Mutating a minibinder against a Spirosoma ArsR/SmtB family transcription factor

The target was an ArsR/SmtB family transcription factor from Spirosoma sp. KNUC1025.

Target sequence: MYTTPSMTDSKIDQVAAAIEAIAHPSRLQILLALSETQSLPASALQHHLQLSVPVLSSHLTHLTDQRLLSLQQQDNEPYYSLANTSLQKVVALIQTTYL

Starting minibinder: METKEEKTEKTIEEFFKELYKWYNDLFDEDEDEDEDEEYFYKKFLRYLKNDRPELYRKLKSFVDS

This is the structural model for those sequences.
């Protein structure tokens, strides 16, 4: 019998990847900024966090690839937001418990 | 009486439950799945402790800081 990864195994892998993505100082700062402001362009995040453009771009790409952020075009510039309400609760939990 | 370690584990459970919801919301996992949240959490915790101990330690350090 040929077996494939179950839905449960895929969930485990994706949740583990999300935790690893969140457990990084710069990426956590991005998530916290987006929890305070529903949607921000990369330029605003750069100003707020004082990260260099290459560093910020790498982190935003990583978070988007892990589906922690969503991307919408506004005013000729991409805007980032937390992927859904459940992730907003994750970030709020981190903020109230750890910070 | 709750110890600091017990509070840490409860916080990790809450953190995971919200991440589990995030995953389900993204992938529309409401299709008659009988897998309950508690069973999935127990499986995930076993995975972290046995297969990804470095990630488990990162989560605990978040809570302990």
């Amino acid at each position: 019998m040929y077996t494939t990864p179950s839905m449960t195994d895929s969930k485990i892998d994706q949740v583990a990847a999300a935790i690893e993505a969140i457990a990084h100082p710069s990426r956590l700062q991005i998530l916290l900024a987006l929890s305070e402001t529903q949607s921000l362009p990369a330029s605003a995040l750069q100003h707020h966090l004082q990260l260099s453009v290459p560093v910020l771009s790498s982190h935003l790409t990583h978070l988007t690839d892990q589906r922690l952020l969503s991307l919408q075009q506004q005013d000729n510039e991409p805007y980032y937001s937390l992927a859904n309400t459940s992730l907003q609760k994750v970030v709020a939990l981190i903020q109230t418990t750890y910070l | 009486m709750e110890t600091k370690e017990e509070k840490t584990e409860k916080t990790i459970e809450e953190f995971f439950k919200e991440l589990y919801k995030w995953y389900n919301d993204l992938f529309d996992e409401d299709e008659d799945e009988d897998e309950d949240e508690e069973y999935f959490y127990k499986k995930f915790l076993r995975y972290l402790k046995n297969d990804r101990p470095e990630l488990y330690r990162k989560l605990k350090s978040f809570v302990d800081s």

All structures and binding changes described here were predicted by computation, not measured.

The first mutant carried Arg52→Tyr and was predicted to bind worse than the starting design, which remained the incumbent, the best design so far. Arg52, in a binder loop, had formed a salt bridge with target Glu20. Tyrosine has no positive charge to offer that carboxylate, which may explain the loss, although the mutant could not be placed reliably on the target.

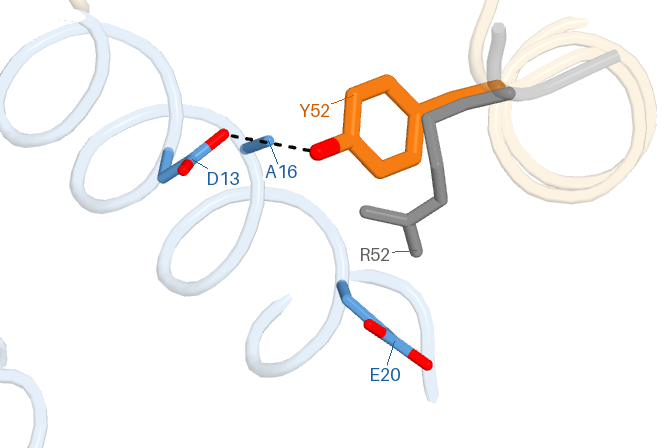
Binder Arg52→Tyr near target Asp13, Ala16 and Glu20, with the old side chain in gray, the new one in orange and target residues in blue. Dashes in these pictures mark polar contacts in a single prediction; the text follows the consensus of the predictions, so the two can differ.

Glu18→Phe, in the binder's first helix, decreased predicted affinity. The glutamate had rested against target Lys89, where an acidic side chain is a natural neighbor. The model gave no dependable arrangement for the mutant, so a poor fit of the ring at this spot is only an inference.

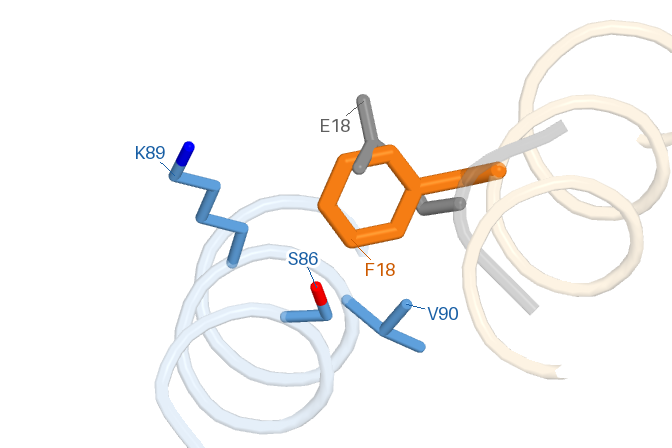
Binder Glu18→Phe beside target Ser86, Lys89 and Val90.

Leu55→Tyr, in the third helix, was predicted to be harmful. Leucine had sat against target Ala16, Ile19 and Glu20, on the face of a helix. A longer, rigid side chain with a polar tip may have been too much for that space, but the mutant's binding mode was too uncertain to tell.

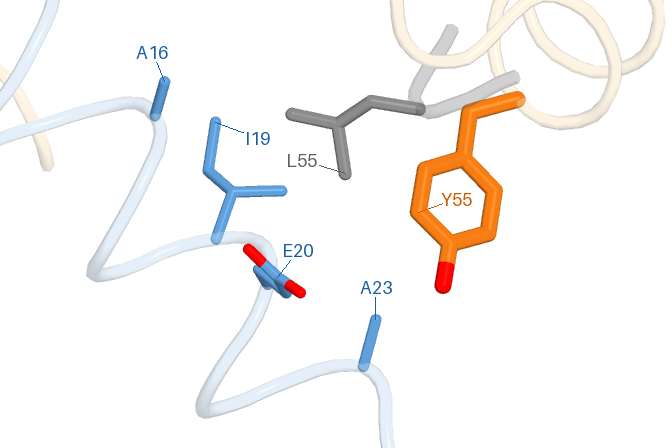
Binder Leu55→Tyr with target Ala16, Ile19, Glu20 and Ala23.

With Asp25→Arg in the first helix, predicted affinity fell. The aspartate had made a hydrogen bond to target Ser86. Arginine reverses the charge and reaches much farther, so it probably could not take over that role, though its own contacts could not be established.

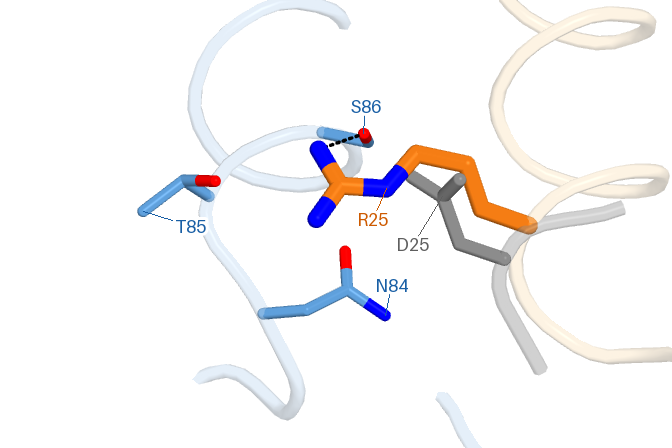
Binder Asp25→Arg next to target Asn84, Thr85 and Ser86.

A mutant combining Glu18→Asp and Leu19→Phe in the first helix was predicted to bind worse. Binder Glu18 had touched target Lys89, while Leu19 had filled a hydrophobic patch formed by target Val15, Ile19 and Val90. No trustworthy complex emerged, and the shorter acid, the bulkier ring or both could have been responsible.

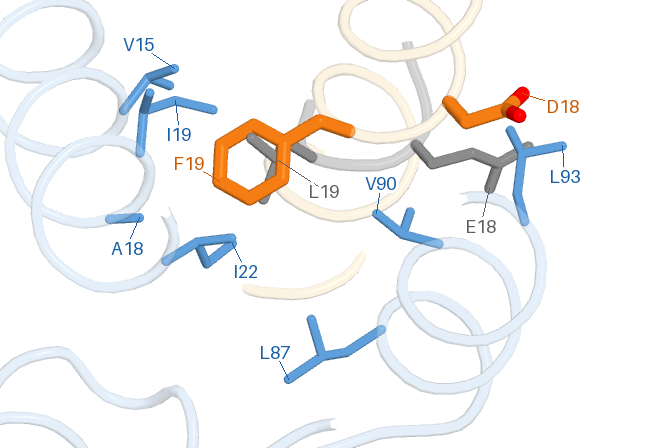
Binder Glu18→Asp and Leu19→Phe among target Val15, Ala18, Ile19, Ile22, Leu87, Val90 and Leu93.

Leu26→Glu, late in the first helix, increased predicted affinity. Leucine had simply leaned on target Arg67. Glutamate kept that contact, added a backbone hydrogen bond to the same residue, touched target Ala83 and hydrogen-bonded to target Asn84. These target loops offer a positive charge and polar groups, which plausibly suited a carboxylate better than a hydrocarbon. The gain came even though binder Asp25 lost its hydrogen bond to target Ser86 and binder Phe62 lost contact with target Leu28. This mutant became the incumbent.

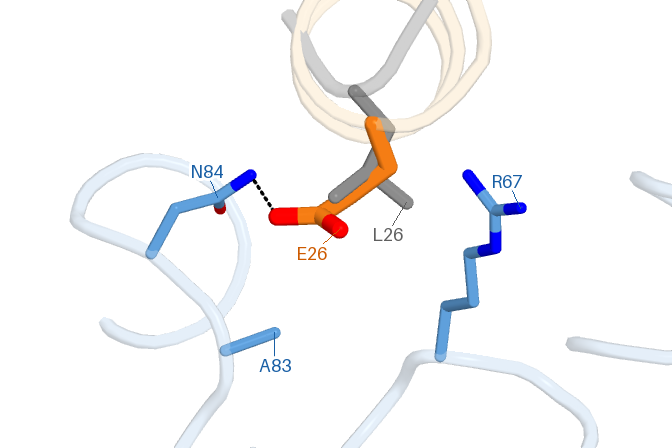
Binder Leu26→Glu with target Arg67, Ala83 and Asn84.

Adding Thr11→Arg in the first helix produced a large increase in predicted affinity. Threonine had only grazed target Thr97, and arginine found no stable partner on the target at all. Binder Phe15 did gain a contact with target Leu93, but the contacts do not really account for a change this big. Arg11 was carried forward alongside Glu26.

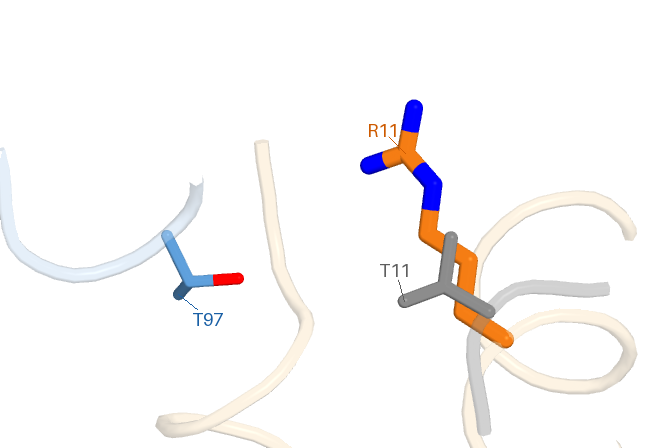
Binder Thr11→Arg near target Thr97.

Tyr20→Phe, also in the first helix, was predicted to be harmful. Tyrosine had made only glancing contact with target Lys11, whereas phenylalanine settled against target Val15, and binder Asn24 picked up a hydrogen bond to target Lys11. Those apparent gains leave the result unexplained, and the incumbent kept its tyrosine.

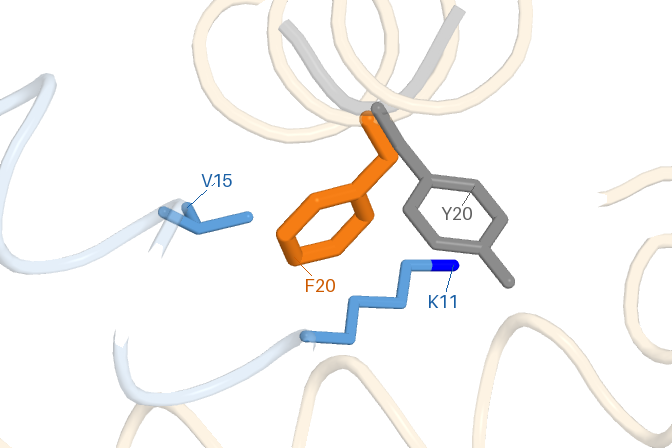
Binder Tyr20→Phe with target Lys11 and Val15.

The mutant with Phe40→Leu, in the second helix, was predicted to bind far worse. The phenyl ring had covered target Thr8, Lys11 and Ile12, and with leucine the model could not settle on a convincing complex. Leucine is hydrophobic too, so the size and flat shape of the ring probably mattered.

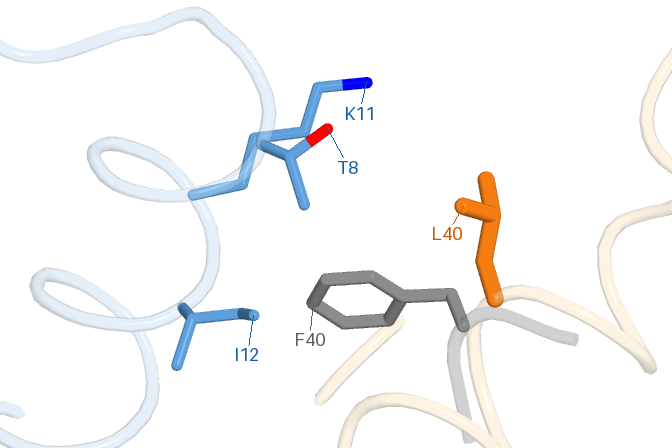
Binder Phe40→Leu against target Thr8, Lys11 and Ile12.

Lys58→Asn and Phe62→Leu, made together in the third helix, were predicted to be helpful. Asn58 touched target Ala23, as the lysine had. Phe62 had contacted target Ile22, Ala23, Ile94 and Tyr98, with a backbone hydrogen bond to target Thr97. The smaller Leu62 kept the Ala23 contact and formed a backbone-to-backbone hydrogen bond with target Gln95, while binder Leu59 came to rest on target Ile19. The helix may have seated more comfortably, but neither mutation was tested alone, so the credit cannot be divided. Both joined Arg11 and Glu26 in the incumbent.

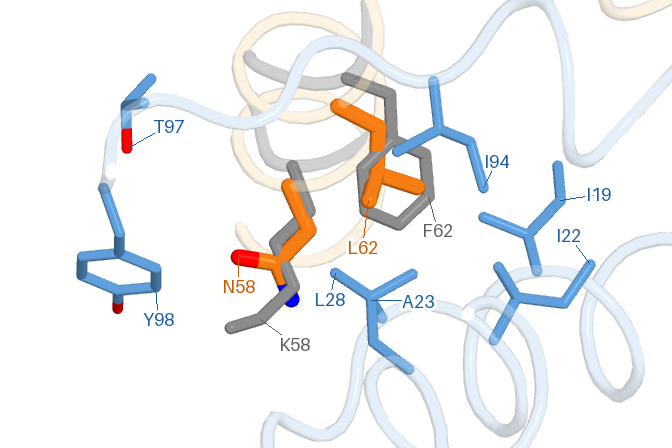
Binder Lys58→Asn and Phe62→Leu with target Ile19, Ile22, Ala23, Leu28, Ile94, Thr97 and Tyr98.

Arg52→Tyr was tried again on this new incumbent, and predicted affinity decreased sharply. The loop arginine had still been paired with target Glu20, and the tyrosine mutant again lacked a reliable placement. A loss in both backgrounds suggested that the salt bridge was worth preserving.

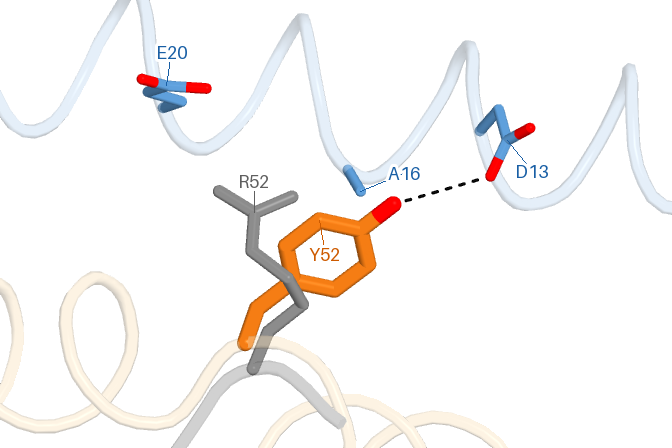
Binder Arg52→Tyr beside target Asp13, Ala16 and Glu20.

Pairing Glu26→Arg in the first helix with Phe44→Met in the second lowered predicted affinity. Arg26 retained the packing and backbone hydrogen bond with target Arg67 and touched target Ala83, but lacked the hydrogen bond to target Asn84. Met44 still met target Ile12, Val15 and Ala16, but not Ile19, which the ring had reached. Elsewhere, binder Phe16 gained contact with target Ile19 and binder Asp25 bonded to target Asn84, while binder Glu18 and Leu59 lost their contacts with target Val90 and Ile19, respectively. A hydrogen bond that binder Tyr20 had by then formed with target Lys11 also disappeared. Either placing like charges together or giving up the ring could have hurt, and this mutant did not separate the two.

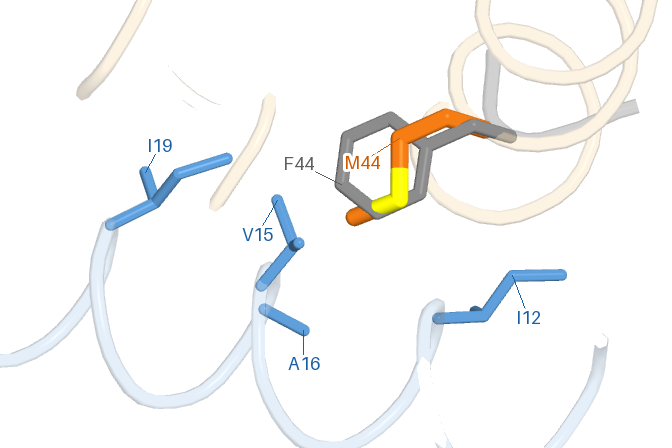
Binder Phe44→Met over target Ile12, Val15, Ala16 and Ile19.

Tyr47→Arg, in the second helix, was predicted to be very harmful. The tyrosine had lain against target Ile12, a nonpolar side chain that a ring would presumably cover better than a flexible, charged arginine. The modelled complex was too uncertain to show what the arginine did instead.

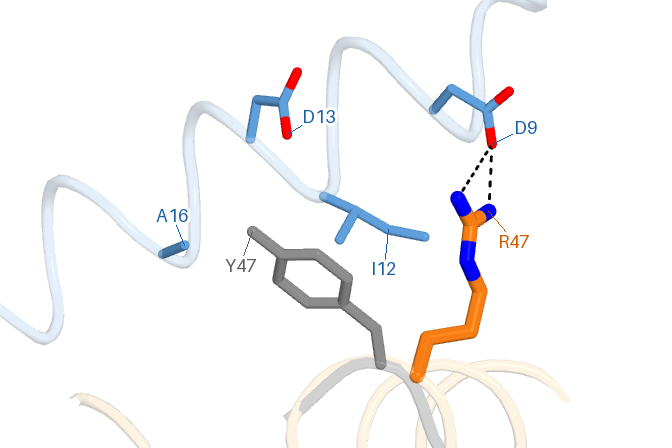
Binder Tyr47→Arg with target Asp9, Ile12, Asp13 and Ala16.

Glu29→Val, in the loop after the first helix, left predicted affinity about the same. Glu29 had formed a salt bridge with target Lys11 in the starting design, but had no persistent partner in the incumbent. Valine picked up a contact with target Met7, while binder Glu14 lost one with target Leu93. The changes may have offset each other, and the mutation was not kept.

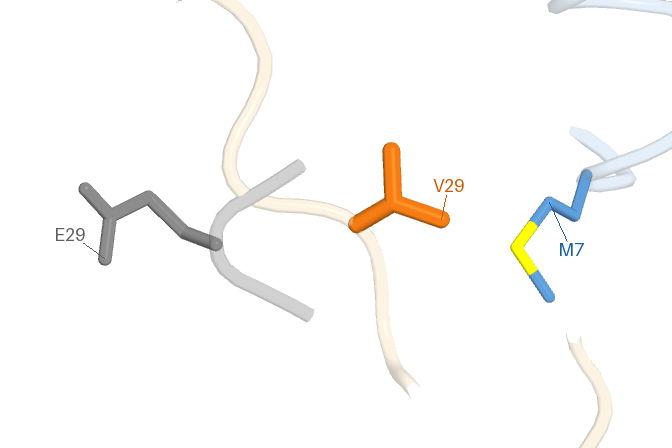
Binder Glu29→Val near target Met7, with the old binder superimposed on the new pose.

Tyr39→Glu, in the second helix, was predicted to be harmless, with no real gain either. Neither side chain made lasting contact with the target, which probably explains why such a different residue was tolerated. The incumbent was unchanged.

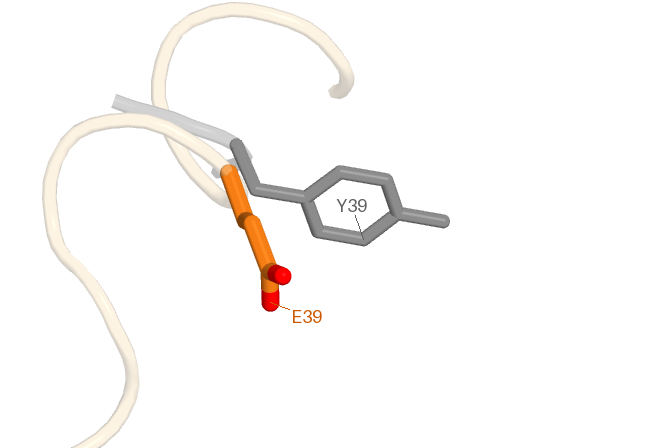
Binder Tyr39→Glu, with no target residue near enough to draw.

Predicted affinity dropped steeply with Phe40→Tyr. In the incumbent, this second-helix phenylalanine lay against target Lys11 and Ile12, and the mutant yielded no well-defined binding mode. Tyrosine keeps the ring and adds only a hydroxyl, so aromatic character alone was not enough. The site may have had no room for that group, or no hydrogen-bonding partner.

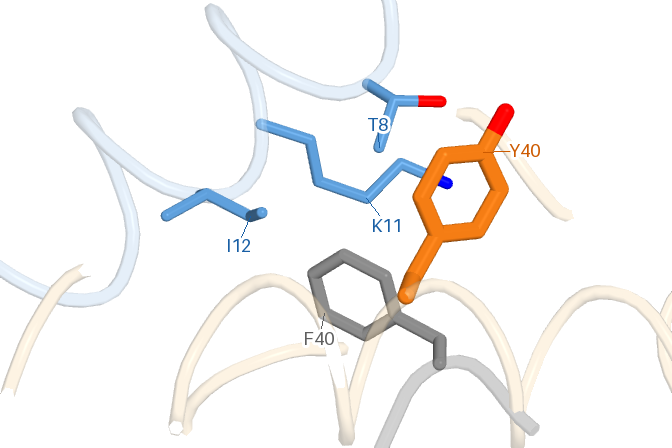
Binder Phe40→Tyr with target Thr8, Lys11 and Ile12, the mutant superimposed on the earlier design's pose.

The Tyr23→Phe mutant, altered in the first helix, was predicted to bind much worse. Both rings contacted target Lys11, Gln14 and Val15, so the local packing does not explain it. Farther away, binder Phe15 lost target Leu93, binder Leu62 lost target Ala23, and binder Tyr20 lost its hydrogen bond to target Lys11. In exchange, binder Arg11 gained packing and a backbone hydrogen bond with target Tyr98, and binder Trp22 touched target Ser86. The hydroxyl may have helped to position the wider interface, although no hydrogen bond from it to the target was seen.

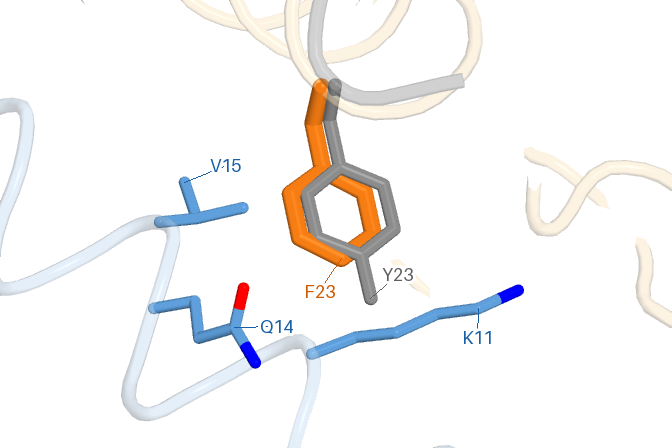
Binder Tyr23→Phe against target Lys11, Gln14 and Val15.

Phe40→Ala caused a large decrease in predicted affinity. Alanine held neither of the ring's contacts with target Lys11 and Ile12, and the binder shifted on the target. Binder Glu18 and Leu19 came away from target Val90 and Val15, respectively, and the hydrogen bond from binder Tyr20 to target Lys11 broke. A new hydrogen bond from binder Arg11 to target Thr97, and contacts from binder Trp22 and Val63 to target Ser86 and Ile94, did not compensate. Together with the leucine and tyrosine results, this suggested that Phe40 was a closely fitted anchor.

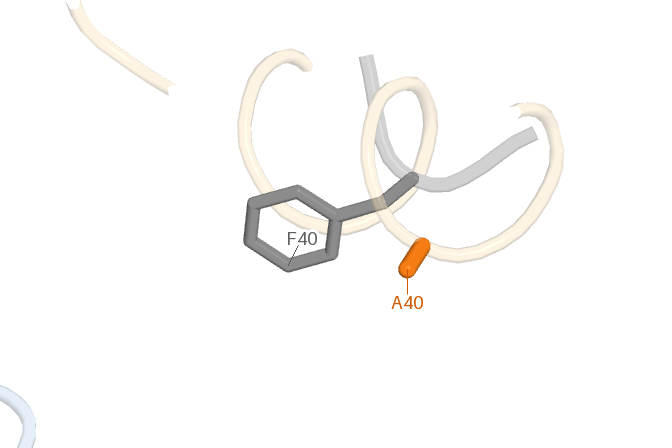
Binder Phe40→Ala, with the old binder superimposed on the new pose and no target residue near enough to draw.

The best design overall carried Thr11→Arg, Leu26→Glu, Lys58→Asn and Phe62→Leu. It was predicted to bind far better than the starting design, with a confidently modelled interface.

Final sequence: METKEEKTEKRIEEFFKELYKWYNDEFDEDEDEDEDEEYFYKKFLRYLKNDRPELYRNLKSLVDS

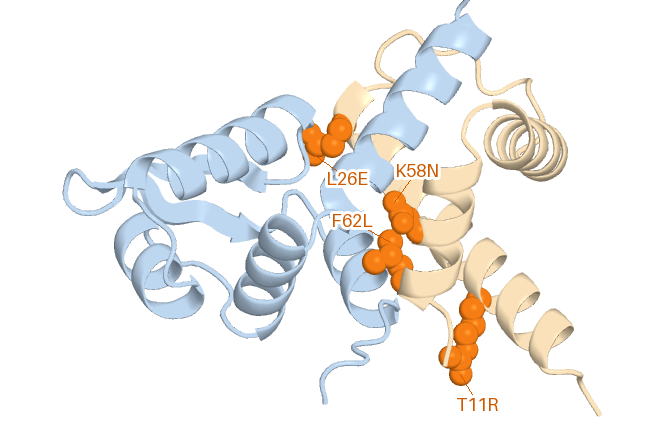
The final complex, with the target in pale blue, the binder in pale orange and the side chains that differ from the start as orange spheres.

Taken together, the predictions favored a binder that covered the target's helical stripe of Ile12, Val15, Ala16 and Ile19 with well-fitted hydrophobic side chains. Binder Leu19, Phe40, Phe44, Tyr47, Leu55 and Leu59 did that job. The evidence was strongest for phenylalanine at position 40, and also supported tyrosine over arginine at 47 and leucine over tyrosine at 55. Binder Phe15 covered target Val90, Leu93 and Ile94, and binder Trp22 sat among target Ala18, Arg67, Leu68 and Leu87, although neither aromatic was tested by mutation.

Around that core, the predictions favored complementary polar residues: Arg52 opposite target Glu20, Glu26 beside target Arg67 and Asn84, and Glu18 next to target Lys89. They also preferred tyrosine to phenylalanine at binder positions 20 and 23, Asn58 and Leu62 as a pair, and arginine at 11 for reasons the contacts left unclear. Binder positions 29 and 39 tolerated the substitutions tried. The changes to avoid, by these predictions, were shrinking Phe40 or giving it a hydroxyl, putting arginine against target Ile12, removing the hydroxyls of Tyr20 or Tyr23, and trading a well-placed charge for an aromatic ring.